# Mutating a minibinder against PTS sugar transporter subunit IIA

The target was PTS sugar transporter subunit IIA from Escherichia.

Target sequence: MAIVERYGTIQQRKDLRAALEDYLYSHSRPISNLVTSHPLPSLASLLQKDFITLEVNIPKSWQDVIHQAASPLVKNGVIEPCYIDAIINKIINERPYIMLGEGVIIAHAGVDDGVNKIGFSLYRLPHQILINDYIYADIIITCATHNTQGHLRALSQLNNYLEERNGAQFIRDAVDKEMIVCALQYYS

Starting binder: MERRFRRLARILDYFGIEHDPDIMELPDGRIVHIISVADEDTVVHIVTVTDPDGNTVEEIFIIPREQ

Modelled complex:
Amino acid sequence: MAIVERYGTIQQRKDLRAALEDYLYSHSRPISNLVTSHPLPSLASLLQKDFITLEVNIPKSWQDVIHQAASPLVKNGVIEPCYIDAIINKIINERPYIMLGEGVIIAHAGVDDGVNKIGFSLYRLPHQILINDYIYADIIITCATHNTQGHLRALSQLNNYLEERNGAQFIRDAVDKEMIVCALQYYS
Amino acid sequence: MERRFRRLARILDYFGIEHDPDIMELPDGRIVHIISVADEDTVVHIVTVTDPDGNTVEEIFIIPREQ
Repeated sequence: MAIVERYGTIQQRKDLRAALEDYLYSHSRPISNLVTSHPLPSLASLLQKDFITLEVNIPKSWQDVIHQAASPLVKNGVIEPCYIDAIINKIINERPYIMLGEGVIIAHAGVDDGVNKIGFSLYRLPHQILINDYIYADIIITCATHNTQGHLRALSQLNNYLEERNGAQFIRDAVDKEMIVCALQYYS
Repeated sequence: MERRFRRLARILDYFGIEHDPDIMELPDGRIVHIISVADEDTVVHIVTVTDPDGNTVEEIFIIPREQ
């Protein structure tokens, strides 16, 4: 079965477009198949201040940076320590790894690599470092998910924030993590 | 808007998430970007609506999968 075939037929695409058009114009009588009431957790709900670290010192190695960036997730039971090893192995073995936005990466591994629940952490360095000899980064966002869909809202919101709000520069300029928490809540 | 949409698709590719992108233009000039992600039981639609001034609103729909 082709992967695209899950929602890729011409008729299914036409039906989705029609339902969205009706919903967006508020003229719809039949919007029941499109609207459900269970939103995924937002980025702001996941990046509470306990998951934000504004580092003032550069760790000894880029592997130490990855460990420290993810450590709030271990402390709060979101991931097991082995998930961090999986992230490091993924950075070594897979390219491209860098997320877009100058100096920003998303660190993640697989759903079966030691994740207990959905979580994000944000780690800011005082300046960019070289990760695995080819990635310069000063903002490490660690993402953990134990299923394939639960992190989609937060990922989309992160993408929007970095694109529309100069979000990376705001994070670099923040004087405390409460400024970042408030910004994410306002723009979510 | 097209740059943001392509970047989200690259993020999903980076996560290994299969997805179906789509785009439609409403008669009033709003642009609707749709990314659909399905598993065995559900389809998630990430719908981003951009008005002509560039303001965006996002909606996420979680729908039981049929067939």

All structures and outcomes here were computed, and none has been tested by experiment.

## 1. Binder positions 20 and 62

The first mutant combined D to Y at position 20 with I to V at position 62. D20, in the first strand, had grazed target Y7, while I62, in the fourth, had rested against target L40.

It ranked higher than the start and became the incumbent, carrying both mutations forward. Y20 brushed target V4, and V62 still reached L40. Elsewhere, binder Y14 met target K90 and binder E66 formed a salt bridge with target R6. Neither mutation could be credited individually.

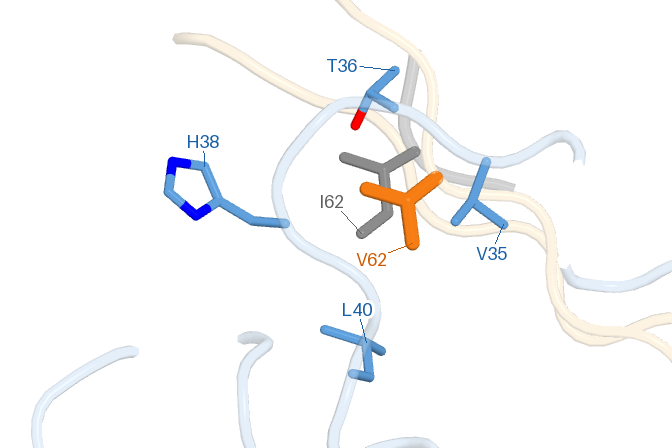
I to V at position 62 near target H38 and L40, with the old side chain gray, the new one orange and target residues blue. Each close-up shows one of several predicted models, with close polar atoms joined by dashes; the description keeps to bonds found in a majority of the models.

## 2. Binder position 58

The mutation was E to K at position 58, in the fourth strand, where glutamate had hydrogen-bonded to target S156 and N160.

The modelled interaction got weaker. K58 lay against N160 and gained a salt bridge with target E164, but both hydrogen bonds vanished and the binder moved. The new charge pair apparently could not compensate, perhaps because lysine's side chain cannot accept hydrogen bonds.

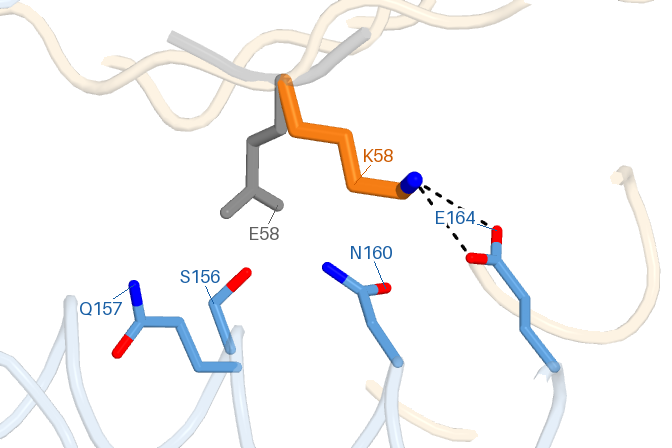
E to K at position 58, with target S156, N160 and E164.

## 3. Binder positions 38 and 58

A to L at position 38 came with E to D at position 58. A38 had only skimmed target Q149, and E58 had bonded to target S156 and N160.

The ranking stayed about level, so the incumbent remained. L38 added no real contact, and the shorter D58 kept only the N160 hydrogen bond as the binder repositioned. The S156 bond therefore looked dispensable.

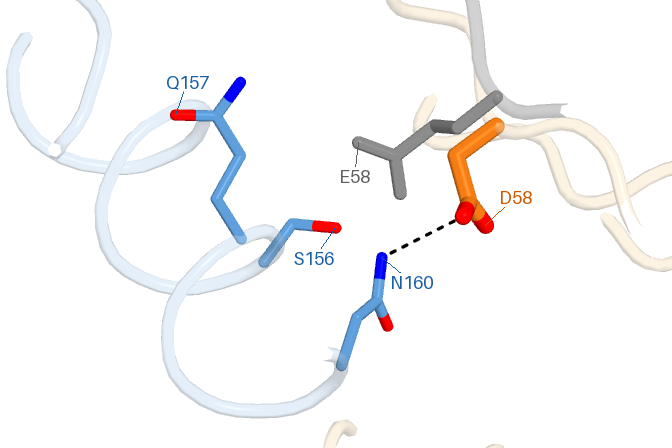
E to D at position 58, with target S156, Q157 and N160.

## 4. Binder positions 7 and 24

This mutant carried R to E at position 7 and M to I at position 24. R7, on the helix, had touched target L100, hydrogen-bonded to N159 and formed a salt bridge with E163. M24 had contacted target R17, L20 and E21.

The pair was predicted to be harmless, though no improvement. E7 put its negative charge close to E163, I24 had no lasting contact, and the binder shifted. The contacts did not explain why this cost so little.

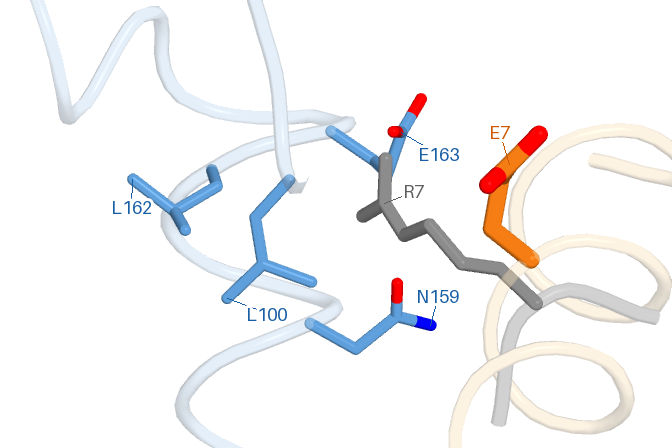
R to E at position 7, with target L100, N159 and E163.

## 5. Binder positions 7 and 62

R to L at position 7 was paired with V to M at position 62. R7 had engaged target L100, N159 and E163, and V62 had touched target L40.

This mutant ranked worse. In a displaced binder, L7 retained only a contact with E163, while M62 reached target P39 as well as L40. Lost polar bonds may have mattered, but the E7 mutant had tolerated that loss, so methionine's extra length was also a suspect.

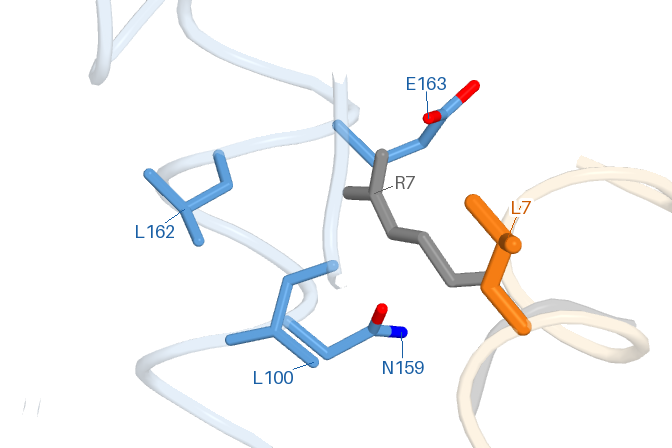
R to L at position 7, with target L100, N159 and E163.

## 6. Binder position 24

The single mutation was M to F at position 24, whose methionine had lain across target R17, L20 and E21.

The predicted interaction hardly changed, and the incumbent stayed. F24 touched only R17, while binder I34 gained a contact with target L16. This position seemed undemanding about hydrophobic shape.

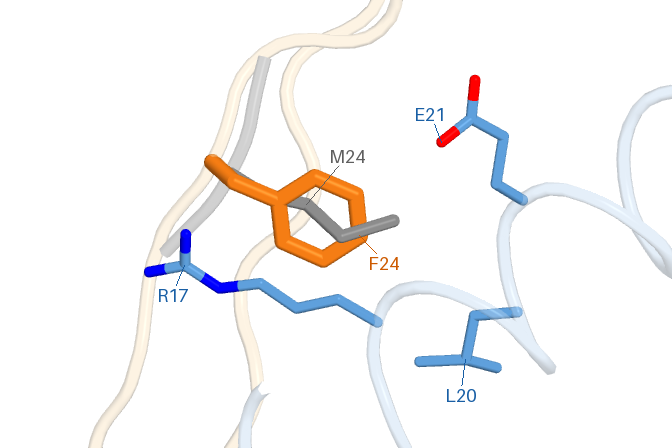
M to F at position 24, with target R17, L20 and E21.

## 7. Binder positions 8 and 20

L to T at position 8 accompanied Y to F at position 20. L8, on the helix, had leaned on target S156, and Y20 had made glancing contact with target V4.

The modelled interaction became much weaker. T8 hydrogen-bonded to target N159 and F20 settled against V4, but binder R4 lost its backbone bond to N159 and binder R7 left target L100. Small, beta-branched threonine may have unsettled the helix, although removing the tyrosine hydroxyl could also have contributed.

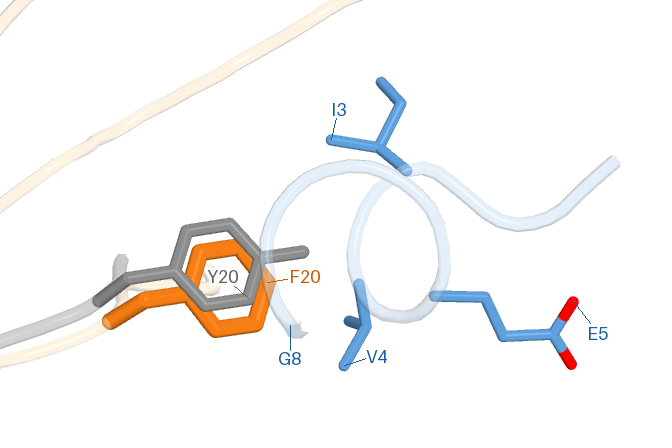
Y to F at position 20, with target I3, V4, E5 and G8.

## 8. Binder positions 7 and 65

The mutations were R to Q at position 7 and R to M at position 65. R7 had contacted target L100, N159 and E163, whereas R65, in the tail, had scarcely reached target I3.

The mutant ranked alongside the incumbent without replacing it. Q7 still touched all three partners and hydrogen-bonded to N159 and E163, while M65 met target G8. A neutral amide evidently could stand in for arginine here.

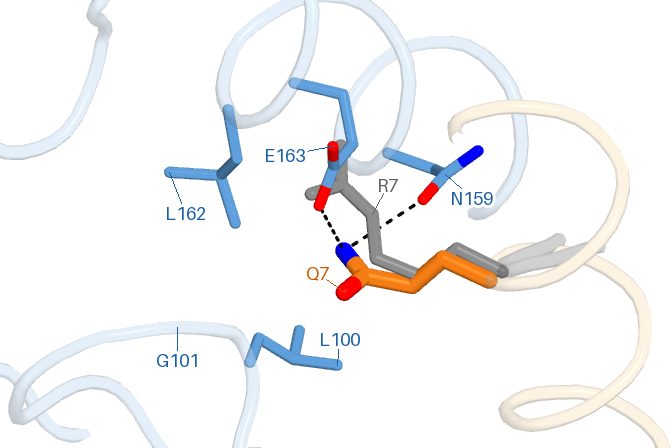
R to Q at position 7, with target L100, N159 and E163.

## 9. Binder positions 3 and 47

R to Q at position 3 was combined with V to K at position 47. R3 had rested against target E163, and V47, in the third strand, against target L20.

Together they were predicted to be very harmful. Q3 and K47 only grazed target E163 and L24, respectively. Binder I34 also lost target L20, and binder H45 lost target L16. A charge in this leucine-rich patch was the likelier cause, though it was never tested alone.

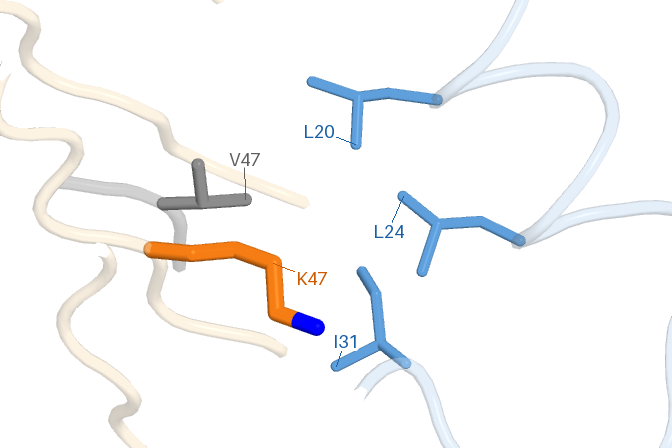
V to K at position 47, with target L20, L24 and I31.

## 10. Binder positions 38 and 58

Here A to P at position 38 joined E to T at position 58. A38 had been at the fringe of target Q149, and E58 had hydrogen-bonded to target S156 and N160.

The modelled interaction strengthened, and this mutant became the incumbent. T58 kept the N160 bond, and P38 lightly touched target R6 and Q149. R6 also gained a salt bridge from binder E18 and a hydrogen bond from binder Y20. Proline may have stiffened the second strand's end, and threonine generally suits strands, but their contributions were not separated.

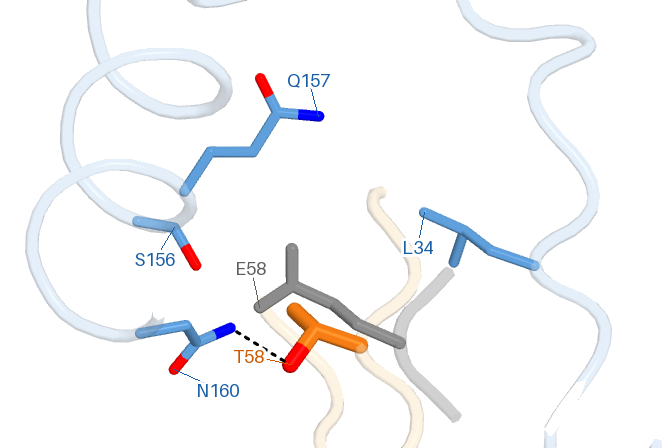
E to T at position 58, with target S156, Q157 and N160.

## 11. Binder positions 15 and 38

This mutant had F to M at position 15 and P to V at position 38. F15, on the helix, had sat among target I106, H108, C143, H151 and L155. P38 had skimmed target R6 and Q149.

Its rank was essentially unchanged, and neither mutation was kept. M15 retained all those partners except I106, which binder I11 picked up, while V38 brushed only Q149. The mutations could have been individually neutral or have offset each other.

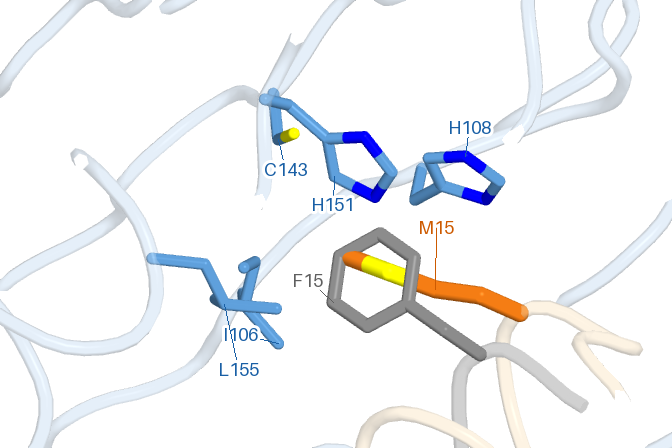
F to M at position 15, with target I106, H108, C143, H151 and L155.

## 12. Binder positions 37 and 51

V to L at position 37 came with D to Y at position 51. V37 had touched target L152 and hydrogen-bonded through its backbone to target Q149. D51 had had no consistent partner.

The result ranked lower. L37 preserved both interactions and Y51 hydrogen-bonded to target D15, but the bonds from binder E18 and Y20 to target R6 disappeared. Added bulk at either position may have disturbed the fit.

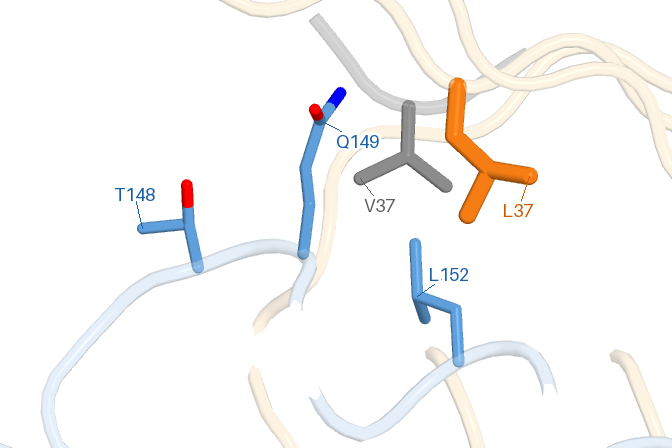
V to L at position 37, with target T148, Q149 and L152.

## 13. Binder position 15

F to M at position 15 was now made alone, replacing the ring that had contacted target I106, H108, C143, H151 and L155.

It was predicted to be helpful and gave a new incumbent. M15 kept every partner but I106. Along the binder helix, R7 regained target L100, L8 reached target L155, and Y14 made a backbone hydrogen bond to target K90. Flexible methionine probably let the helix settle better. By comparison, valine in place of P38 appeared to have cancelled this benefit in mutant 11.

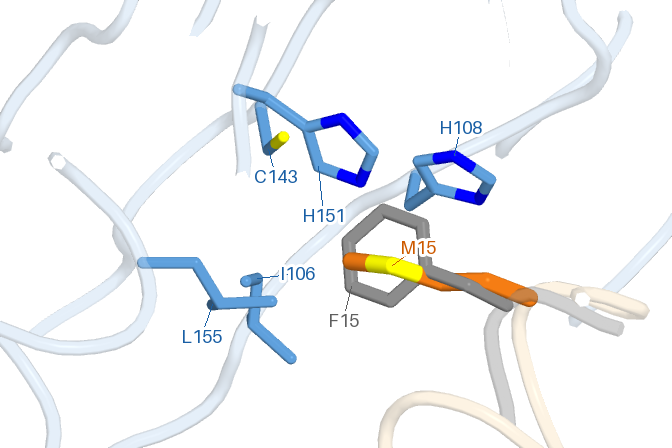
F to M at position 15, with target I106, H108, C143, H151 and L155.

## 14. Binder positions 4 and 21

R to P at position 4 was paired with P to L at position 21. R4 had hydrogen-bonded to target N159 and N160, touched E163 and formed a salt bridge with E164. P21 had lain against target Y7.

Neither gain nor loss showed in the ranking, so the incumbent stood. P4 retained the N159 backbone bond and the E163 contact, while L21 found no steady partner. New hydrogen bonds from binder R10 to the backbone of target Y97 and M99 may have compensated.

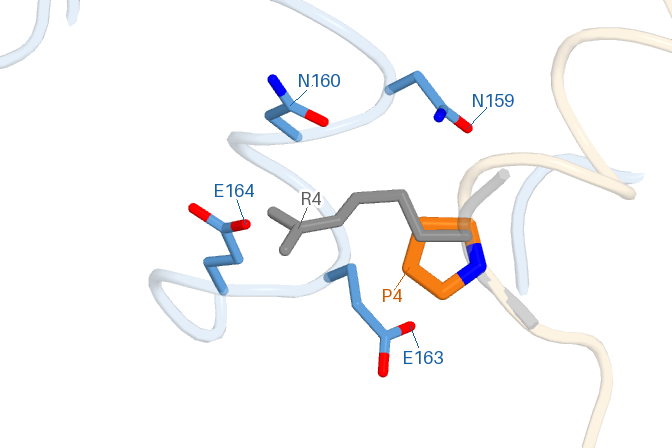
R to P at position 4, with target N159, N160, E163 and E164.

## 15. Binder positions 4 and 14

R to P at position 4 returned with Y to L at position 14. R4 had engaged target N159, N160, E163 and E164. Y14 had touched target P96 and bonded through its backbone to target K90.

The modelled interaction held steady, and the mutant was set aside. P4 again kept the N159 backbone bond, and L14 traded the K90 bond for contact with target I98. Binder R4's side-chain bonds appeared optional in both pairings.

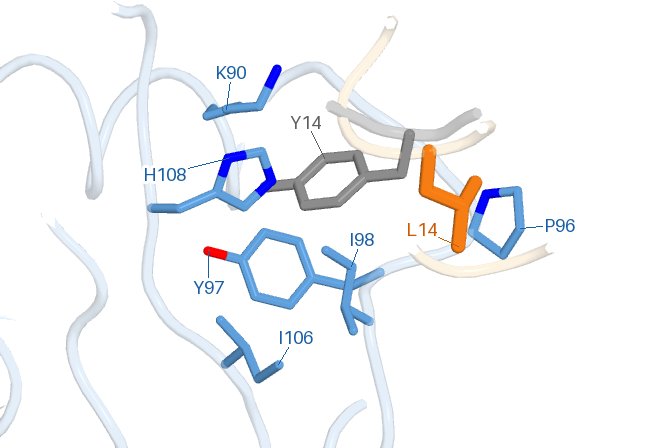
Y to L at position 14, with target K90, P96, Y97 and I98.

## 16. Binder position 24

M to F at position 24 was repeated on the current incumbent, where M24 had touched only target R17.

The mutation was predicted to be harmless, with no benefit to carry forward. F24 added target L20, and binder L26, D28 and V49 gained contacts along the same target helix. Extra contact in this area apparently counted for little.

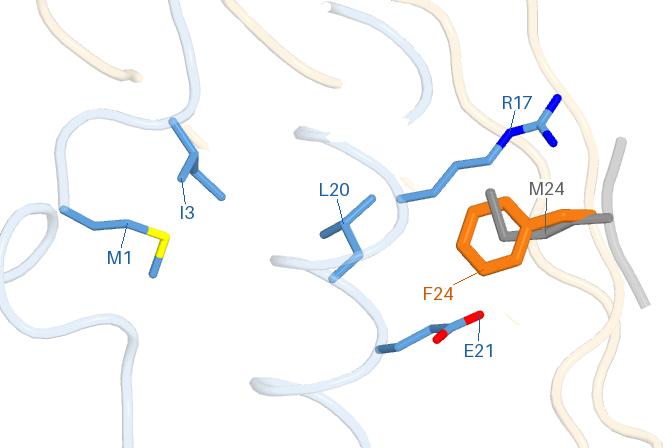
M to F at position 24, with target R17, L20 and E21.

## 17. Binder positions 60 and 66

I to T at position 60 accompanied E to R at position 66. I60 had rested against target R153, and E66, in the tail, had sat near the similarly charged target D15.

This mutant ranked about even with the incumbent, which stayed. The binder shifted, T60 still met R153, and R66 had no stable partner. The charge repulsion had probably been minor, since a tail can move away.

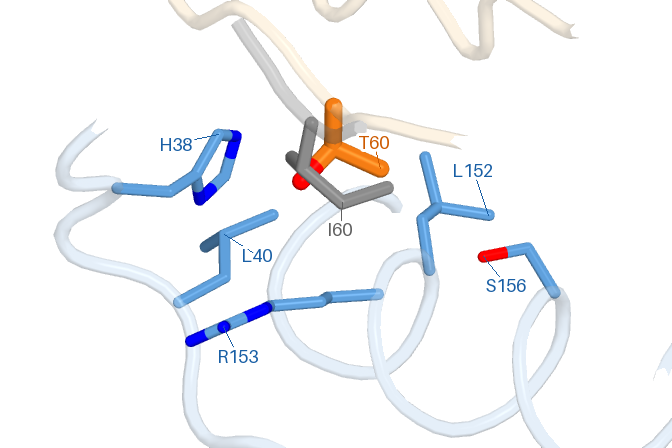
I to T at position 60, with target L40, L152, R153 and S156.

## 18. Binder position 60

I to T at position 60 was made alone, at the fourth-strand residue that had contacted target R153.

The ranking was again unmoved, and isoleucine stayed. T60 preserved the contact, suggesting that a smaller, polar beta-branched residue served equally well.

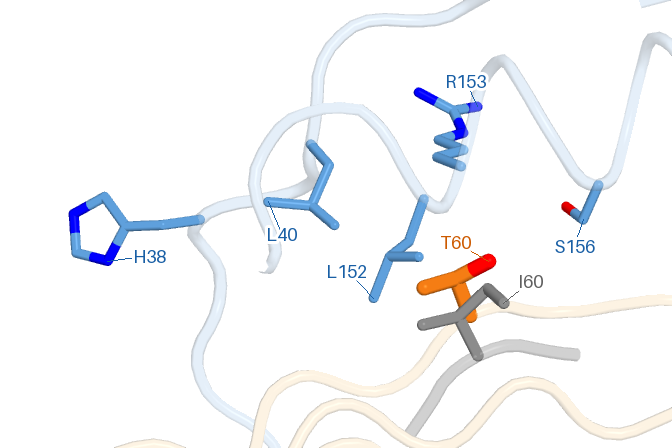
I to T at position 60, with target L40, L152, R153 and S156.

## What the predictions favored

Mutant 13 was the best overall, ranking far higher than the start with a confidently predicted interface. It carried F to M at position 15, D to Y at position 20, A to P at position 38, E to T at position 58 and I to V at position 62.

Final binder: MERRFRRLARILDYMGIEHYPDIMELPDGRIVHIISVPDEDTVVHIVTVTDPDGNTVTEIFVIPREQ

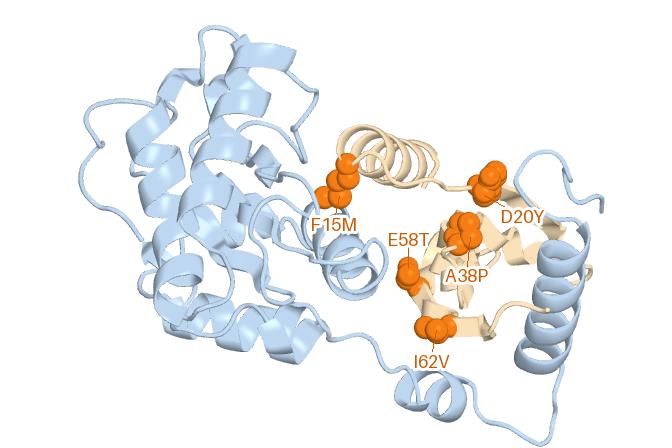
The final complex, with the target pale blue, the binder pale orange and the side chains that differ from the start as orange spheres.

On the binder helix, the predictions favored hydrophobic L8, I11 and M15 around target L155, with methionine preferred to phenylalanine beside target H108, C143 and H151. Binder R4 and R7 bonded to the polar patch around target N159 and E163, but their positive charges seemed replaceable.

On the binder sheet, the favored design set V47 and F61 against target L20, V37 and V44 against target L152, and V62 against target L40. It placed Y20 by target Y7 and G8, kept proline at 38, and used a short polar residue at 58 to hydrogen-bond with target N160. Binder positions 24 and 60 tolerated the replacements tried.

The clearest thing to avoid was lysine at binder position 58. Paired mutations also cautioned against a charge at 47, threonine at 8 with phenylalanine at 20, leucine at 7 with methionine at 62, and added bulk at 37 and 51. A new salt bridge or hydrogen bond did not by itself ensure stronger predicted binding.